The target was a PIN domain-containing protein from Cyanobacteriota.

Target sequence: MSAFLLDTHAFIWLSEDDPNLPDFLRERIDQADFVYVSIASLWEIAIKLNLGKLSLKQNYEIIGIELGYSDIIVLPISFRDTALIRHLPLHHRDPFDRMLIAQAMNHSLIVVSRDRAFDAYSIQRIW

Starting minibinder sequence: MRDRWNALIASMSPELKERFLEAYYDLVDALMSGPPRPSLEERVAALDRLYDEFAPEVEREQQ

Predicted structure:
């Protein structure tokens, strides 16, 4: 039984067929029982697009279209997720990544991320 | 799949895009999650209907 939470970069790379997402992870994601992307990651993308810090290969609206066609589920933020953050050690300070950590803990998800900083927490990461 | 959608959306006039986005946001929000999330068959059908609604409008604008 495998349930993955894509971090923001992994989601973008998957959506754009970007080779920065290794092929073996694409296969693991294709074979997983559940694949999630957080609403926090979509929020982060919107912020970075507004600031000019991110360019997408396709129109922004394609994100919604592709999610509709896919088995990837958008994970909402719950009050329980926010409550957990109050107790997270400050190994990682990025608020978006801290939300992903909380969600991974609350939903028992394996984080798909190149960022080894996630390893400081009691969650699993693949890369 | 995404290529035809990207081409369609990129081709819309501002007025047509405004109409499209009204239908698009409500639909996509409903398709992204549950409970219960619509089945894959239901999601594909809904997106195909949205495409089919606007594709003739884009074609008309290009004439």

All structures and binding effects described here were computed rather than measured.

## Candidate 1: Tyr24 to Glu

Grafting Tyr24 to Glu onto the starting binder greatly loosened its predicted grip. The tyrosine, in helix 2, had rested against target Glu61 and Ile65 and hydrogen-bonded to the Glu61 backbone. The variant could not be placed reliably, perhaps because it removed a ring and set one negative charge beside another. The starting binder remained the parent sequence, the best so far and the basis for the next replacement.

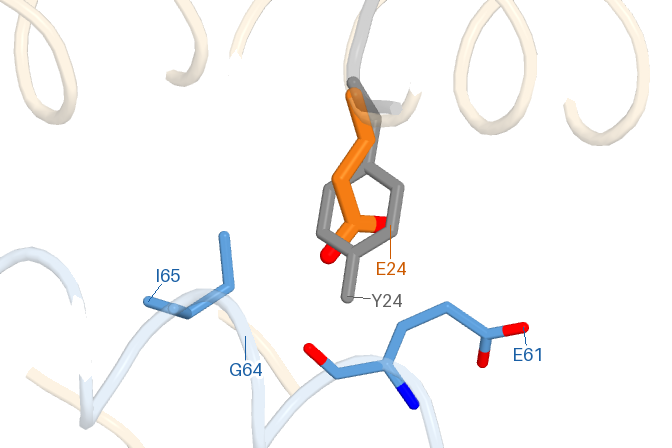
Binder Tyr24 to Glu, overlaid on the parent pose, with the old side chain gray, the new one orange, and target Glu61, Gly64 and Ile65 blue. Only one of the repeated predictions is pictured each time, with dashes for its possible hydrogen bonds; the text goes by what most predictions agree on, which may be fewer bonds.

## Candidate 2: Tyr25 to Trp

Given Tyr25 to Trp, predicted binding rose. This helix 2 tyrosine had only grazed target Glu61, whereas tryptophan lay against target Tyr60, suggesting that the larger ring could reach an aromatic partner. The candidate became the parent sequence.

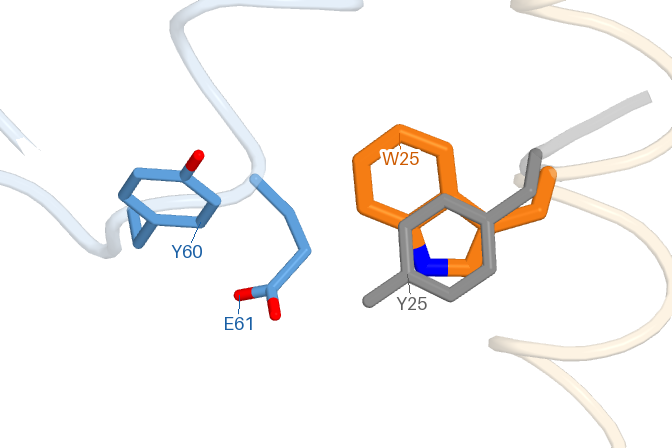
Binder Tyr25 to Trp, with target Tyr60 and Glu61.

## Candidate 3: Arg2 to Ile, Arg43 to Thr

The computed effect of Arg2 to Ile with Arg43 to Thr was a reduction in binding. In helix 1, Ile2 kept contact with target Glu66 and added Ile62. In helix 3, Thr43 lost arginine's salt bridge to target Asp71 and its hydrogen bonds to the Gly68 and Ser70 backbones. Those losses may have mattered, but neither replacement was tested alone.

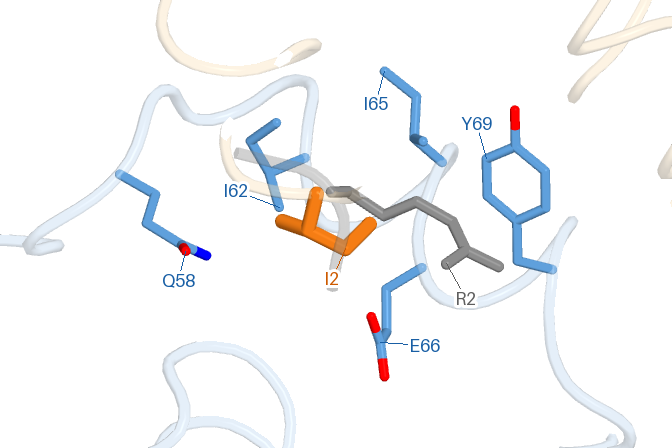
Binder Arg2 to Ile, with target Ile62 and Glu66.

## Candidate 4: Leu31 to Met

Once the binder acquired Leu31 to Met, the modelled complex was more stable. Leucine in helix 2 had scarcely reached target Gly68, while methionine settled against it. Glycine leaves the helix backbone exposed, and a longer, flexible side chain probably covered it better. The replacement was carried forward.

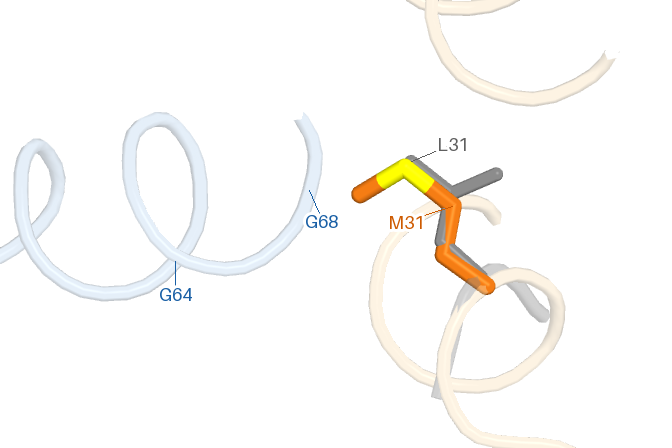
Binder Leu31 to Met, with target Gly64 and Gly68.

## Candidate 5: Trp25 to Ile

Introducing Trp25 to Ile into the parent sequence loosened its predicted hold. Isoleucine lost target Tyr60 and found no lasting partner, so hydrophobicity without reach seemed insufficient. Trp25 stayed.

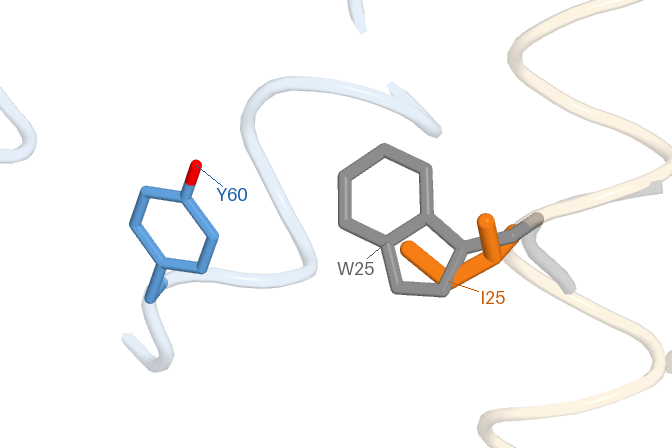
Binder Trp25 to Ile, with target Tyr60.

## Candidate 6: Val44 to Arg

With Val44 to Arg, predicted binding stayed about level. Both residues leaned on target Tyr69 from helix 3, arginine's hydrocarbon stem presumably standing in for valine. The parent sequence kept Val44.

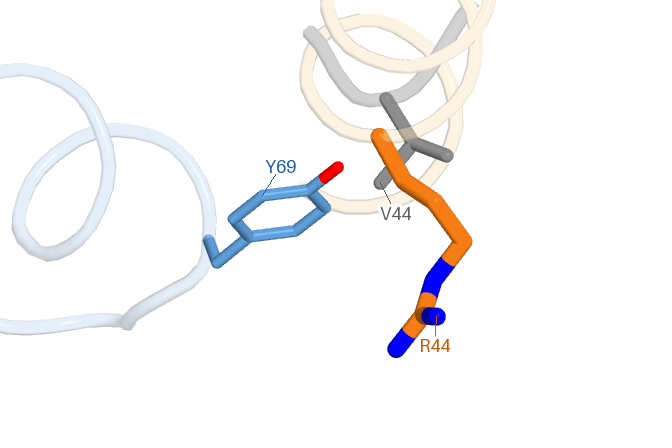
Binder Val44 to Arg, with target Tyr69.

## Candidate 7: Ile9 to Leu, Tyr24 to Phe

The effect of Ile9 to Leu with Tyr24 to Phe was a large reduction in predicted binding, and no dependable bound arrangement emerged. Ile9 in helix 1 had touched target Asn59, and Tyr24 had hydrogen-bonded to the backbones of target Glu61 and Gly64. Phenylalanine lacks the hydroxyl for those bonds, and leucine branches differently from isoleucine; either change or both could have been responsible.

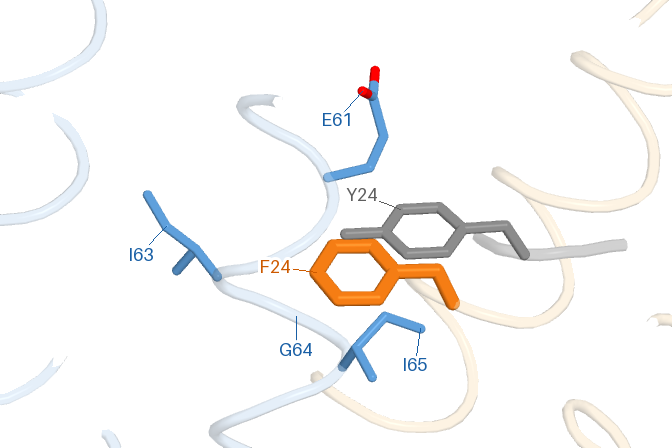
Binder Tyr24 to Phe, overlaid on the parent pose, with target Glu61, Gly64 and Ile65.

## Candidate 8: Met32 to Ile

When the binder took on Met32 to Ile, the modelled complex was less stable. This helix 2 position kept target Leu67 and gained packing and a backbone hydrogen bond with target Val74, so local contacts did not explain the result. The cost may have lain elsewhere: binder Lys17 lost its salt bridge to target Glu61, and binder Trp25 left target Tyr60.

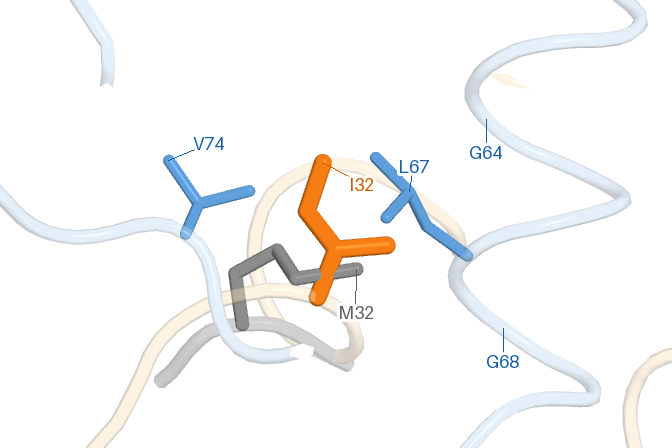
Binder Met32 to Ile, with target Leu67 and Val74.

## Candidate 9: Leu21 to Tyr

Grafting Leu21 to Tyr onto the parent sequence sharply weakened its predicted grip. Both side chains met target Glu61 from helix 2, but binder Asn6 lost its contact with target Gln58 and its side-chain hydrogen bonds to Asn59. The bulkier ring may have disturbed the fit against that target loop.

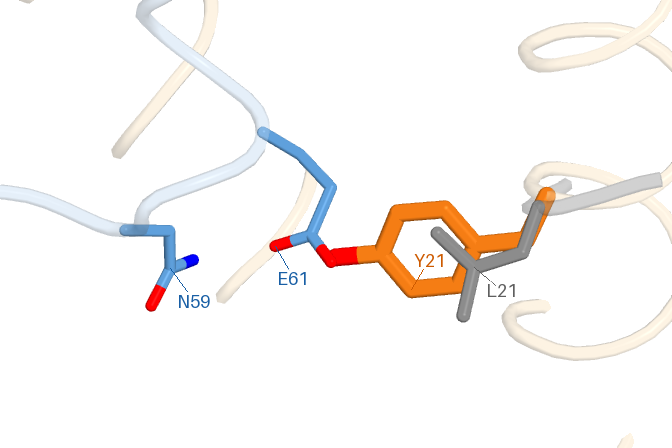
Binder Leu21 to Tyr, with target Asn59 and Glu61.

## Candidate 10: Arg2 to Lys, Arg43 to Thr

Given Arg2 to Lys and Arg43 to Thr, predicted binding dropped steeply. Lys2 formed a salt bridge with target Asp17 instead of Glu66 and bonded to the target Ser15 backbone. Thr43 again gave up the polar links to target Gly68, Ser70 and Asp71. Two setbacks sharing Thr43 suggested that arginine mattered there, without isolating its contribution.

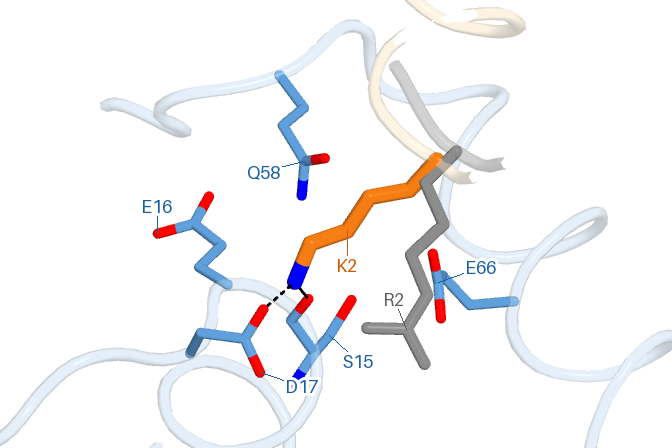
Binder Arg2 to Lys, with target Ser15, Asp17 and Glu66.

## Candidate 11: Asn6 to Ala

Judged against the parent sequence, Asn6 to Ala reduced computed binding. From helix 1, asparagine had nestled against target Gln58 and Ile62 and hydrogen-bonded to both the backbone and side chain of Asn59. Alanine merely brushed Ile62, probably lacking the length and polar groups to hold the loop.

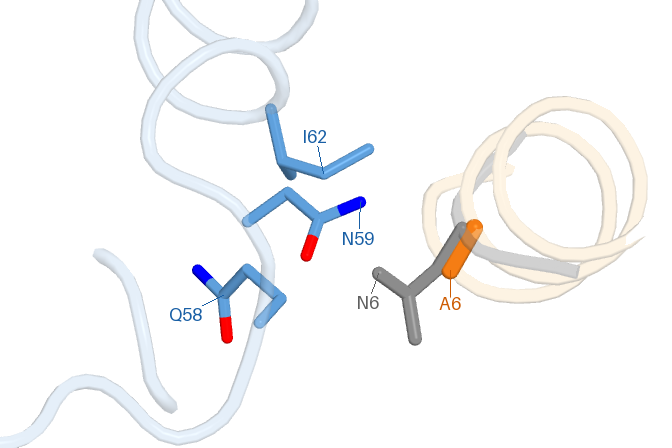
Binder Asn6 to Ala, with target Gln58, Asn59 and Ile62.

## Candidate 12: Leu47 to Glu

With Leu47 to Glu in the binder, the complex was predicted to be far less stable. Leucine in helix 3 had covered target Gly68 and Tyr69, and the variant had no trustworthy placement. Stripping water from a charged group against this uncharged patch was a likely penalty.

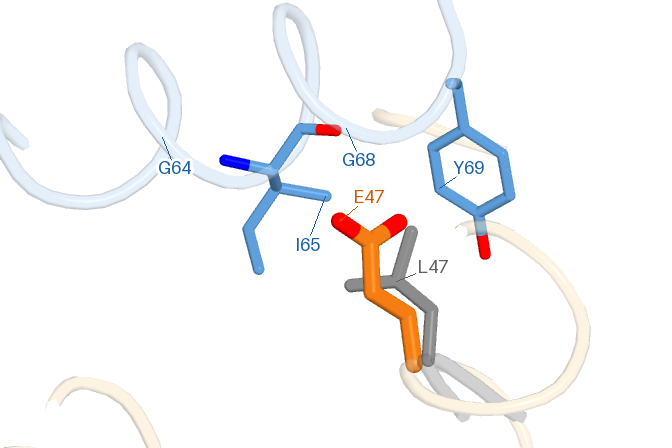
Binder Leu47 to Glu, overlaid on the parent pose, with target Gly68 and Tyr69.

## Candidate 13: Ile9 to Thr

Adding Ile9 to Thr greatly loosened the binder's modelled grip. Threonine exchanged packing against target Asn59 for a hydrogen bond, while binder Asn6, Lys17 and Trp25 lost contacts with target Ile62, Glu61 and Tyr60, respectively. Isoleucine's particular nonpolar shape may have helped seat helices 1 and 2.

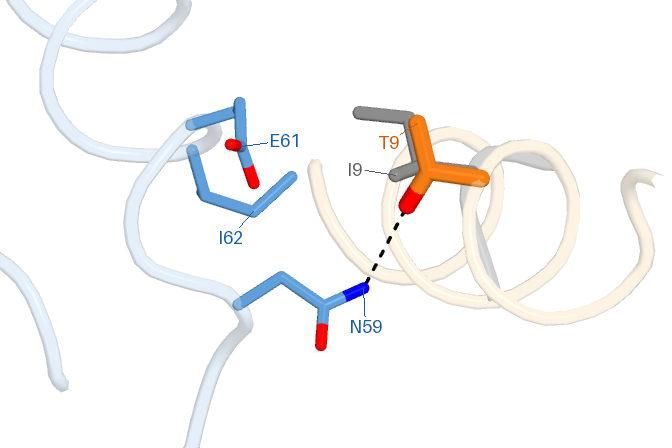
Binder Ile9 to Thr, with target Asn59, Glu61 and Ile62.

## Candidate 14: Leu47 to Met

Predicted binding, given Leu47 to Met, held roughly steady. Methionine retained target Tyr69 and traded Gly68 for Ile65, apparently an even exchange between uncharged side chains of similar size. It was not adopted.

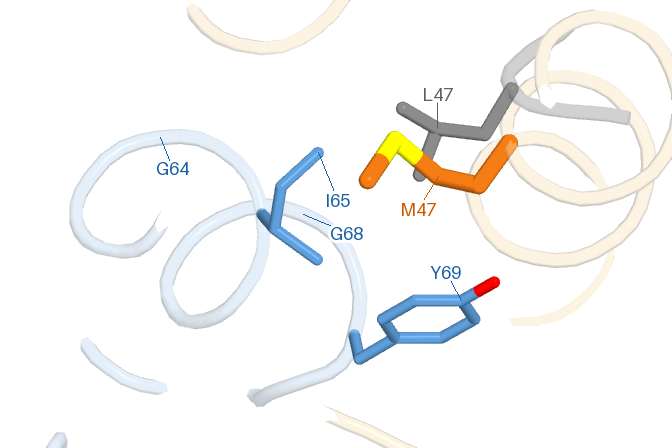
Binder Leu47 to Met, with target Ile65, Gly68 and Tyr69.

## Candidate 15: Leu47 to Arg

The effect of Leu47 to Arg was a large reduction in computed binding. Where leucine had sat against target Gly68 and Tyr69, no reliable interface could be assigned. Together with the glutamate result, this suggested that the site tolerated neither charge, although arginine's length could also have contributed.

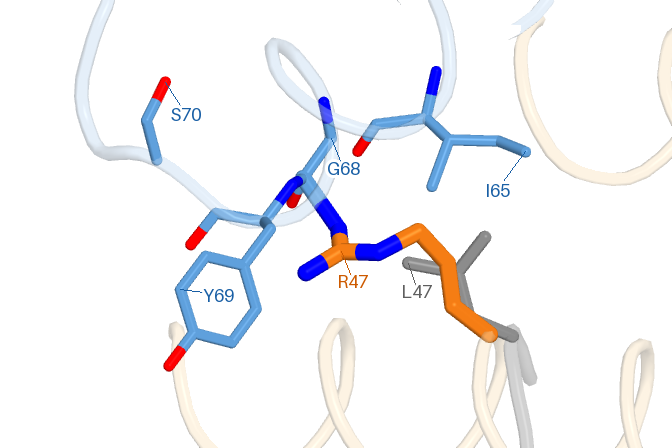
Binder Leu47 to Arg, overlaid on the parent pose, with target Gly68 and Tyr69.

## Candidate 16: Met1 to Glu, Leu47 to Asn

After the binder acquired Met1 to Glu and Leu47 to Asn, the modelled complex was more stable. At the binder's N-terminus, methionine had only skimmed target Tyr69, and glutamate made no persistent contact. Asn47 gave up target Gly68, stayed against Tyr69 and hydrogen-bonded to the Ile65 backbone. A neutral amide with a bonding partner plausibly suited this site, but the gain could not be assigned to either replacement alone. Both were kept.

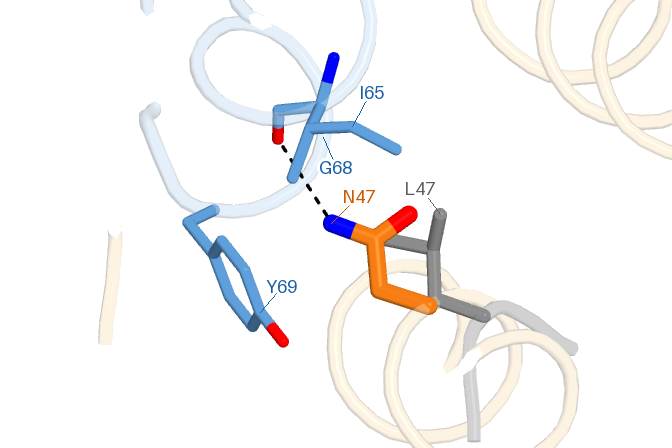
Binder Leu47 to Asn, with target Ile65, Gly68 and Tyr69.

## What the predictions favored

Candidate 16 was the best overall, with predicted binding far better than that of the starting binder. It carried Met1 to Glu, Tyr25 to Trp, Leu31 to Met and Leu47 to Asn.

Final sequence: ERDRWNALIASMSPELKERFLEAYWDLVDAMMSGPPRPSLEERVAANDRLYDEFAPEVEREQQ

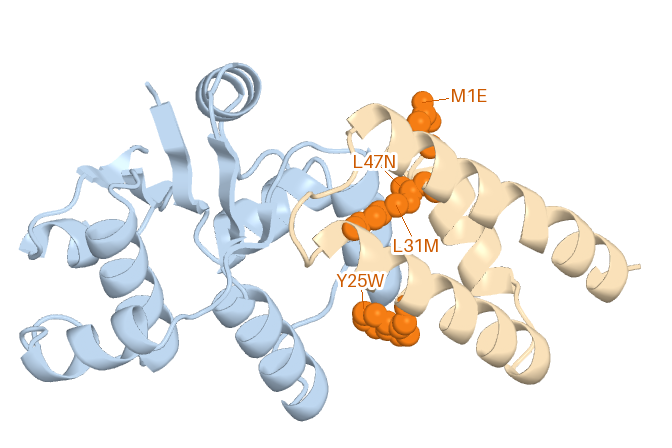
The final complex, with the target pale blue, the binder pale orange and side chains that differ from the start as orange spheres.

Along the target helix from Tyr60 to Tyr69, the predictions favored a binder with aromatic and flexible nonpolar side chains: tyrosine at 24 for packing and bonds to the backbone, tryptophan at 25 to reach Tyr60, and methionines at 31 and 32. Binder Trp5 and Val44 also lay against target Tyr69, with position 44 tolerating arginine, while position 47 suited a medium-sized, uncharged residue.

At the flanking target loops, the favored binder kept polar Asn6 and nonpolar Ile9 beside target Asn59, and positive Arg2 and Arg43 opposite target Asp17 and Asp71, although those arginines were only ever replaced together. The predictions argued against charge at binder position 47, glutamate at 24, a bulky ring at 21, isoleucine at 25 or 32, and smaller side chains at 6 or 9.